Designing an antibody Fv against an Aeromonas HEAT repeat domain-containing protein

Target sequence: MMNNEQKLIHHLLAGVKDPRSDVKAAALIAIGESGMIDEDLFIAALEDGVKDPRADVKAAAHAGMGRMLRNSNRQ

Starting Fv, with heavy (H:) and light (L:) chains each numbered sequentially: VH: EVQLQESGPSLVKPSQTLSLTCSVTGDTDDIYRWSWIRKFPGNKLEYMGYITLEDITYYHPSLKSRISITRDTSKNQHYLQLSSVTTEDTATYYCANNGFKYWGEGTLVTVSA VL: DIVLTQSPATLSVTPGDSVSLSCRASQSVKQDLHWYQQKSHESPRLLIKYATVLMSGIPSRFSGSGSGTDFTLSINSVETEDFGMYFCQQLYSETVTFGGGTKLEIK

All structures and binding outcomes here are computed, and none has been checked by experiment.

1. Would H:E54M+H:I56V harm predicted binding to the target? Yes, the variant fares worse than its parent, the best design so far, which here is the starting Fv. Both swaps lie in CDR-H2, where one trades a carboxylate for a flexible hydrophobic chain and the other trims a branched side chain. Neither parent nor variant can be placed reliably on the target, so contacts cannot explain the decline.

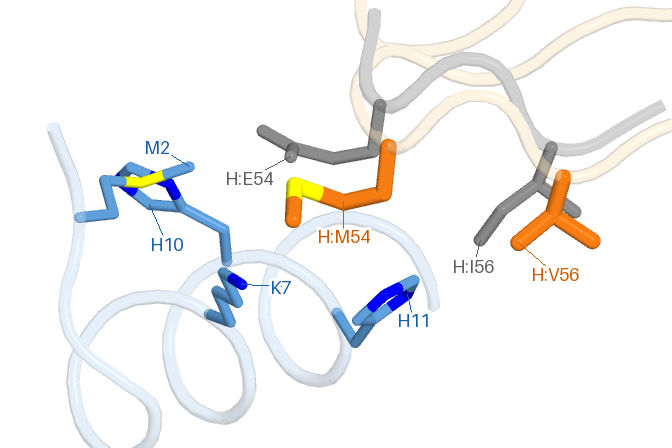
H:E54M+H:I56V is shown with target Met2, Lys7, His10 and His11, with old side chains in gray, new ones in orange and target residues in blue. Each close-up shows one of several predicted models, with close polar atoms joined by dashes; some don't hold up in repeat predictions, and the text doesn't count them.

2. Is the H:N98R variant predicted to bind less well than the parent? Yes, less well. The swap replaces a short, neutral amide in CDR-H3 with a long, positively charged side chain. The binding mode stays uncertain, with no dependable partner for either residue, and H:Asn98 is kept.

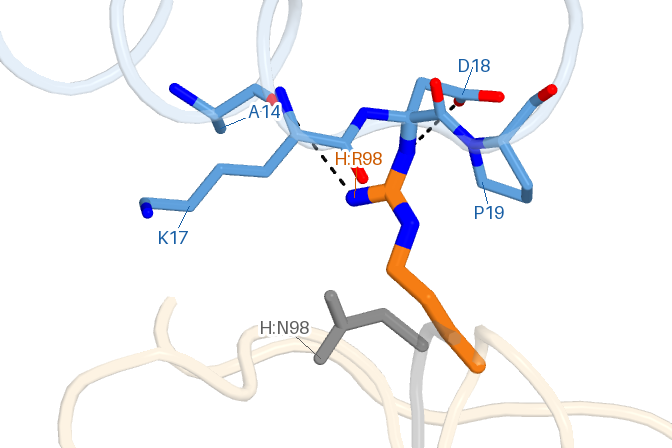
H:N98R is shown with target Ala14, Lys17, Asp18 and Pro19.

3. Should we expect H:Y50R+L:Y50M+L:E94D to boost binding? No, expect a decline. CDR-H2 and CDR-L2 each give up an aromatic ring, for a positive charge and a flexible sulfur-containing chain respectively, while an acid in CDR-L3 gets shorter. The Fv still finds no convincing position on the target, and the blame cannot be divided among the swaps.

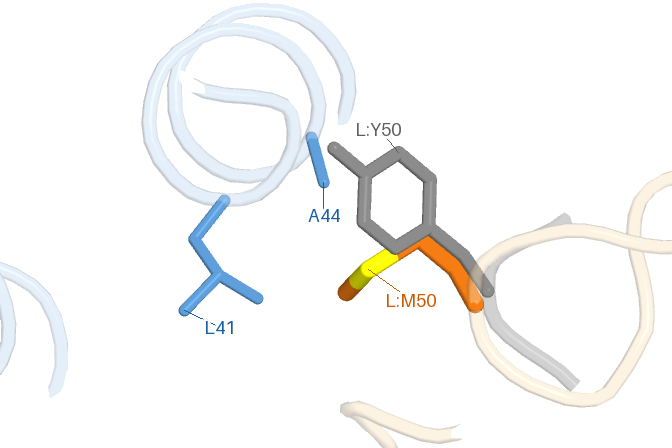
L:Y50M is shown with target Leu41 and Ala44, with the old binder laid onto the new pose.

4. Would H:N98M+L:D32E+L:Y50H undermine binding in the model? Yes, predicted binding suffers. This round makes a CDR-H3 position hydrophobic, lengthens an acid in CDR-L1 and puts a smaller, more polar ring into CDR-L2. No trustworthy interface emerges to show which change matters, and the starting Fv remains the parent.

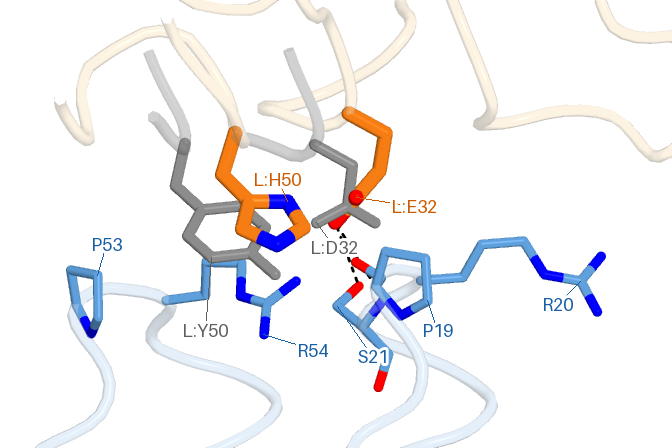
L:D32E+L:Y50H is shown with target Pro19, Arg20, Ser21, Pro53 and Arg54.

5. Does the L:D32Q variant bind less well than the parent in the prediction? Yes, it falls behind. Glutamine can still form hydrogen bonds from this CDR-L1 position, but it is longer than aspartate and has no charge. Either difference could matter, and with both placements in doubt we cannot tell which.

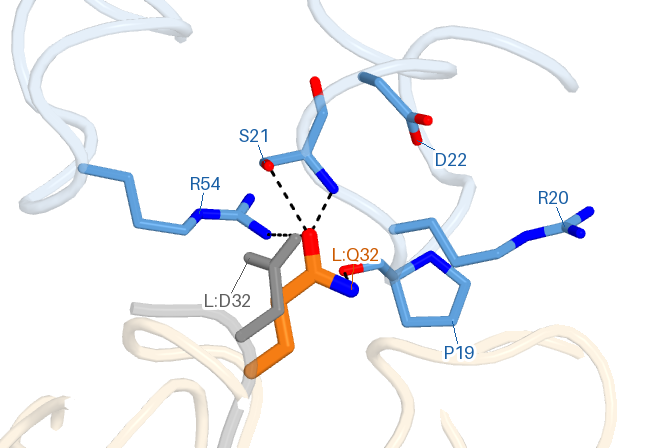
L:D32Q is shown with target Pro19, Arg20, Ser21, Asp22 and Arg54.

6. Should we expect a boost in binding from H:R33V? No, a drop is predicted. A long, positive side chain in CDR-H1 becomes a compact hydrophobic one that cannot make salt bridges. The model is as unsure as before about where the Fv sits, so no particular lost contact accounts for the result. H:Arg33 stays.

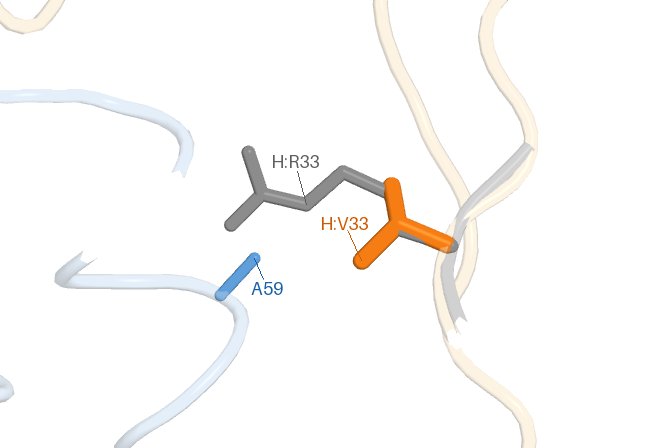
H:R33V is shown with target Ala59, with the old binder laid onto the new pose.

7. Would H:Y50R+H:F100L+L:L91I be expected to disrupt binding? Yes, the computed outcome is worse. Aromatic rings disappear from CDR-H2 and CDR-H3, and a CDR-L3 leucine becomes its isomer, branched closer to the backbone. Such changes can reshape the loops as well as their surface, but the complex is too uncertain to show whether that happens here.

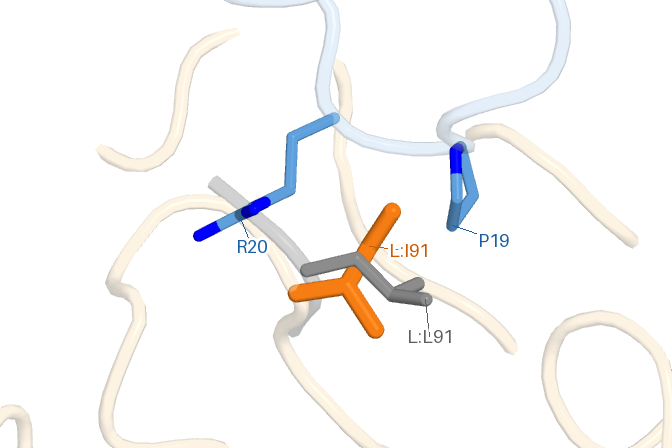
L:L91I is shown with target Pro19 and Arg20.

8. Is the L:D32G variant modelled as a poorer binder than the parent? Yes, a poorer one. Glycine removes the CDR-L1 side chain and loosens the backbone, and again there are no reliable contacts to compare. Glutamine and glycine have now each lost to aspartate as lone swaps, which hints that the short acid is useful here. The parent is unchanged.

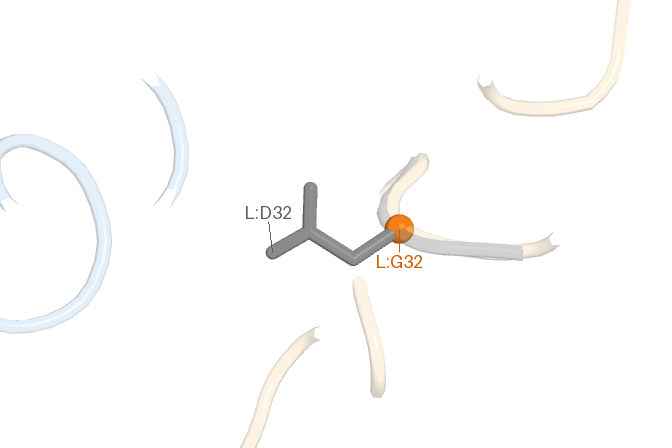
L:D32G is shown with the old binder laid onto the new pose and no target residue near enough to draw.

9. Should we expect H:E54D to boost binding? Yes, a boost is predicted, and this variant becomes the parent. Where the glutamate version had no settled placement, the Fv now has a credible one, with H:Asp54 in CDR-H2 hydrogen bonding to target His10 and resting against it. The charge is the same and the side chain is just one methylene shorter. A plausible reading is that aspartate holds its carboxylate at a better distance from this helical histidine, with less flexibility to give up on binding.

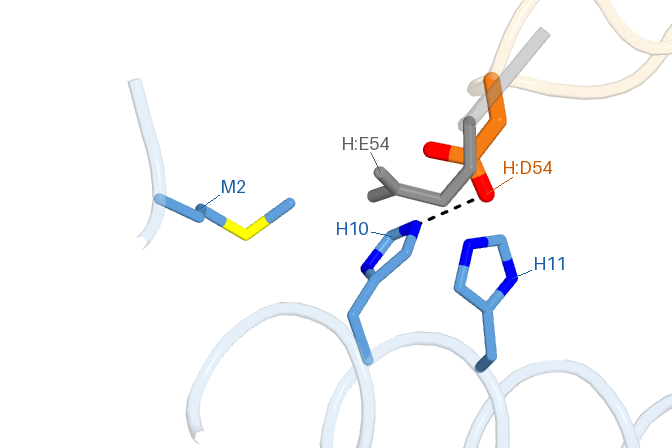
H:E54D is shown with target Met2, His10 and His11.

10. Would H:R33I+H:N98Q+L:S93E disrupt the modelled binding? Yes, it is disrupted. In the parent, H:Arg33 forms a salt bridge with target Asp18 and lies against Pro19, though it also comes near the like charge of Arg20. H:Asn98 only grazes target Lys17 and Pro19, and L:Ser93 in CDR-L3 just brushes Arg20. The variant loses its defined placement altogether. Isoleucine cannot keep the salt bridge, which may contribute, but the longer amide and the added acid are not tested separately.

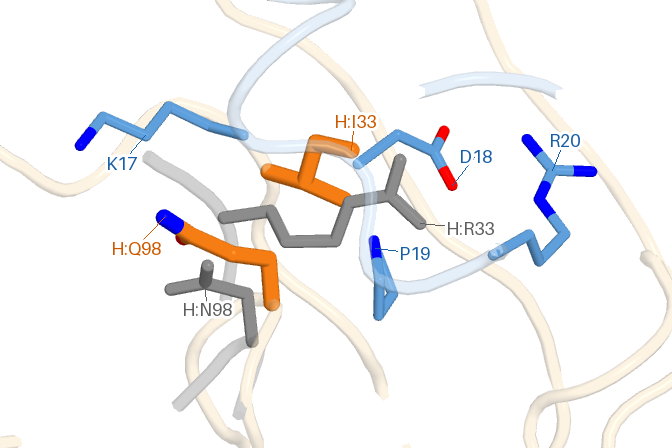
H:R33I+H:N98Q is shown with target Lys17, Asp18, Pro19 and Arg20.

11. Is H:N98R, made on the current parent, predicted to bind less well? Yes, less well. The asparagine's light touch on target Lys17 and Pro19 gives way to a complex that the model cannot pin down. The new arginine enters a region that already holds H:Arg33 and the target's Lys17 and Arg20, so crowding of positive charge in this parent is a possible cause.

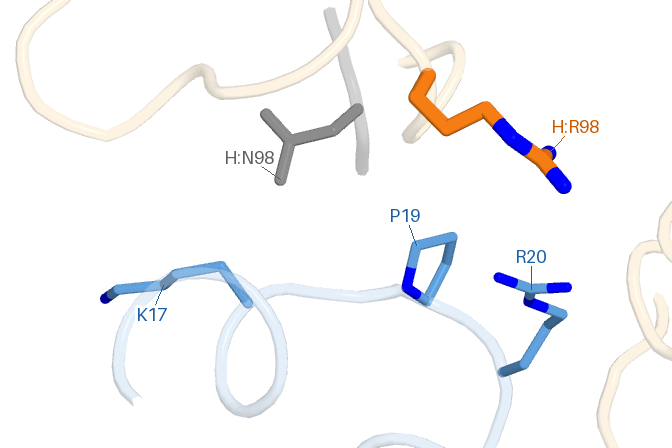
H:N98R is shown with target Lys17, Pro19 and Arg20.

12. Should we expect H:D54L to improve binding? No, expect it to weaken. Leucine branches much as aspartate does, but its side chain cannot accept a hydrogen bond from target His10, and the Fv no longer docks convincingly. This lone swap suggests that the histidine needs a polar partner and that filling the space is not enough.

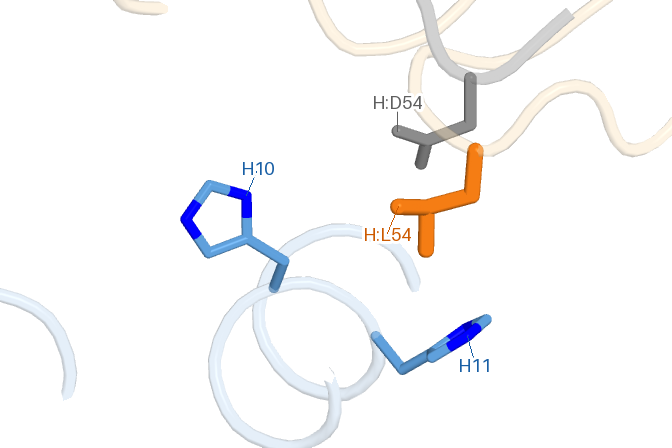
H:D54L is shown with target His10 and His11.

13. Would H:R33Q+H:D54E+H:N98D damage predicted binding? Yes, it is damaged. Glutamine removes the charge that pairs with target Asp18, glutamate lengthens the partner of His10, and a new acid replaces the amide beside Lys17 and Pro19. The placement becomes unreliable. Undoing the gain of round 9 might be enough to explain this, so the result says little about the other swaps.

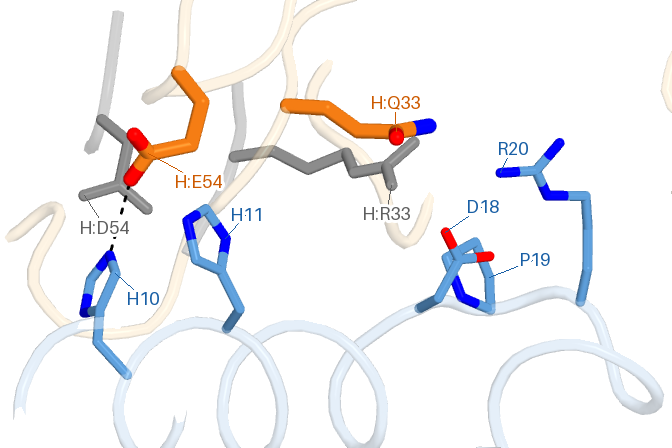
H:D54E+H:R33Q is shown with target His10, His11, Asp18, Pro19 and Arg20.

14. Does the H:Y32F variant bind less well than the parent in the model? Yes, it does worse. H:Tyr32 in CDR-H1 leans on Ala14 of the target helix, whereas the phenylalanine version has no dependable position. Only a hydroxyl is removed, and no hydrogen bond from it to the target is seen, so the contacts leave this result unexplained. The tyrosine stays.

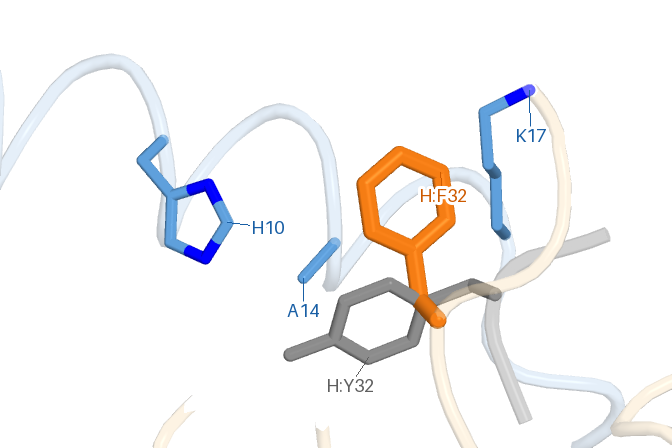
H:Y32F is shown with target His10, Ala14 and Lys17.

15. Should we expect L:L91F to boost binding? Yes, a large boost is predicted, and the variant takes over as parent. The CDR-L3 leucine only skims target Pro19 and Arg20, while phenylalanine sits firmly against Pro19. Aromatic rings pair well with proline rings, which probably helps here. The interface also adjusts elsewhere, as H:Asp29 gains a backbone hydrogen bond to target Lys17. L:Tyr50 loses its hydrogen bond to the Pro19 backbone and L:Glu94 stops pressing on Arg20, so a design can improve even while shedding some contacts.

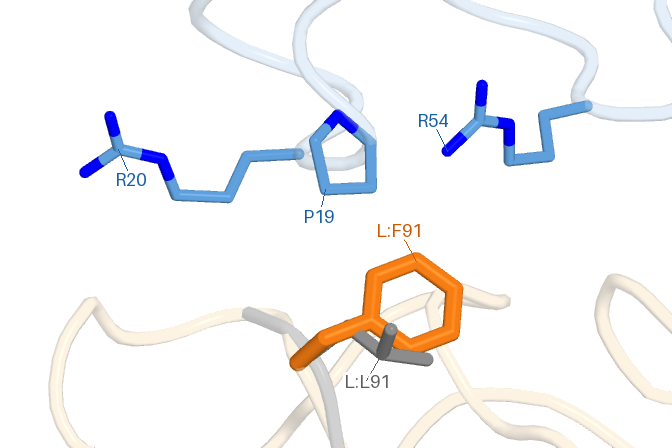
L:L91F is shown with target Pro19, Arg20 and Arg54.

16. Would H:D54S disrupt binding in the prediction? Yes, severely. In this parent, H:Asp54 hydrogen bonds to target His10 and nestles against both His10 and His11. Serine hardly reaches either, and the backbone hydrogen bond from H:Asp29 to target Lys17 goes too. With glutamate apparently too long, leucine nonpolar, and serine short and uncharged, the position seems to need both the reach and the carboxylate of aspartate, which is kept.

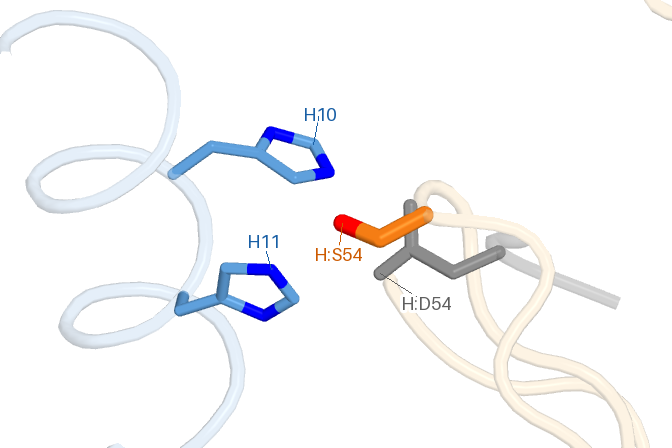
H:D54S is shown with target His10 and His11.

17. Is the H:R33G+H:N98R+L:Y92F variant predicted to bind less well than the parent? No, it is predicted to bind far better, and all three swaps are kept. By now the parent's H:Arg33 lies on target Pro19 and near Arg20 without its earlier salt bridge, and the glycine replacing it makes no lasting contact. H:Asn98 hydrogen bonds to the backbone of target Lys17, whereas H:Arg98 forms a salt bridge with Asp18, though it too sits near the positive Arg20. In CDR-L3, L:Tyr92 hydrogen bonds to target Asp22, while L:Phe92 simply rests against it. L:Gln31 also gains a hydrogen bond to the backbone of target Ala55. Why might H:N98R fit here after losing in rounds 2 and 11? Removing H:Arg33 may free room and relieve repulsion for a better placed arginine. However, the phenylalanines at L:91 and L:92 are also new since those rounds, so no single swap can take the credit.

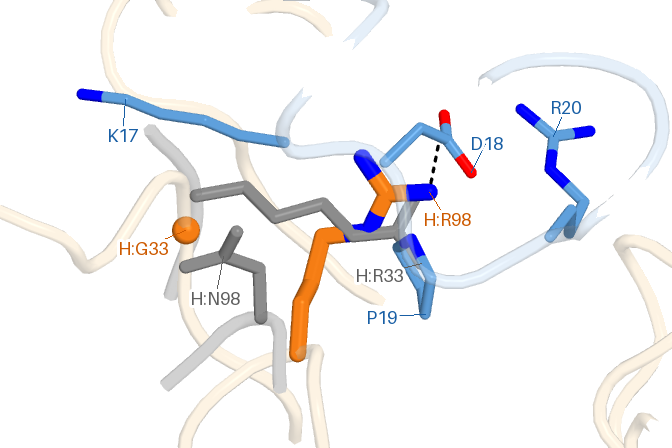
H:N98R+H:R33G is shown with target Lys17, Asp18, Pro19 and Arg20.

The best design overall comes from round 17 and carries H:R33G+H:E54D+H:N98R+L:L91F+L:Y92F. It is predicted to bind far better than the starting Fv, through a confidently modelled interface.

Final Fv: VH: EVQLQESGPSLVKPSQTLSLTCSVTGDTDDIYGWSWIRKFPGNKLEYMGYITLDDITYYHPSLKSRISITRDTSKNQHYLQLSSVTTEDTATYYCANRGFKYWGEGTLVTVSA VL: DIVLTQSPATLSVTPGDSVSLSCRASQSVKQDLHWYQQKSHESPRLLIKYATVLMSGIPSRFSGSGSGTDFTLSINSVETEDFGMYFCQQFFSETVTFGGGTKLEIK

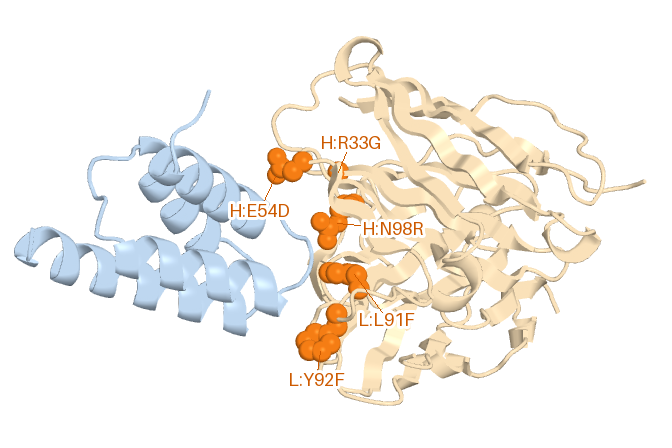
The whole final complex is shown with the target in pale blue, the binder in pale orange and the side chains that differ from the start as orange spheres.

So what does this target want from a binder? Along its helix bearing His10, His11 and Ala14, the predictions favor a short acid at H:54 to engage the histidines and a tyrosine at H:32 to cover Ala14 and Lys17. At the adjoining target loop, they favor an aromatic ring at L:91 against Pro19. These preferences have the clearest support, because each was tested by lone swaps. An arginine at H:98, paired with target Asp18, is favored only in the company of glycine at H:33 and phenylalanine at L:91 and L:92.

Unchanged light-chain residues complete the modelled interface, largely by complementing charge. L:Lys30 forms salt bridges with target Asp22 and Asp56, and L:Glu94 pairs with Arg20. L:Asp32 pairs with target Arg54 and hydrogen bonds to Ser21, which fits the poor showing of its replacements. L:Tyr50 covers target Pro53 and Arg54, L:Val53 adds hydrophobic contact with Pro53, and L:Gln31 lies along Arg54 while bonding to the Ala55 backbone.

The predictions argue against longer, nonpolar or smaller neutral side chains at H:54, against removing the hydroxyl of H:Tyr32, and against losing the acid at L:32. They also disfavored arginine at H:98 whenever H:Arg33 remained, so charges around the target's Lys17 to Arg20 stretch are best weighed together with their neighbors.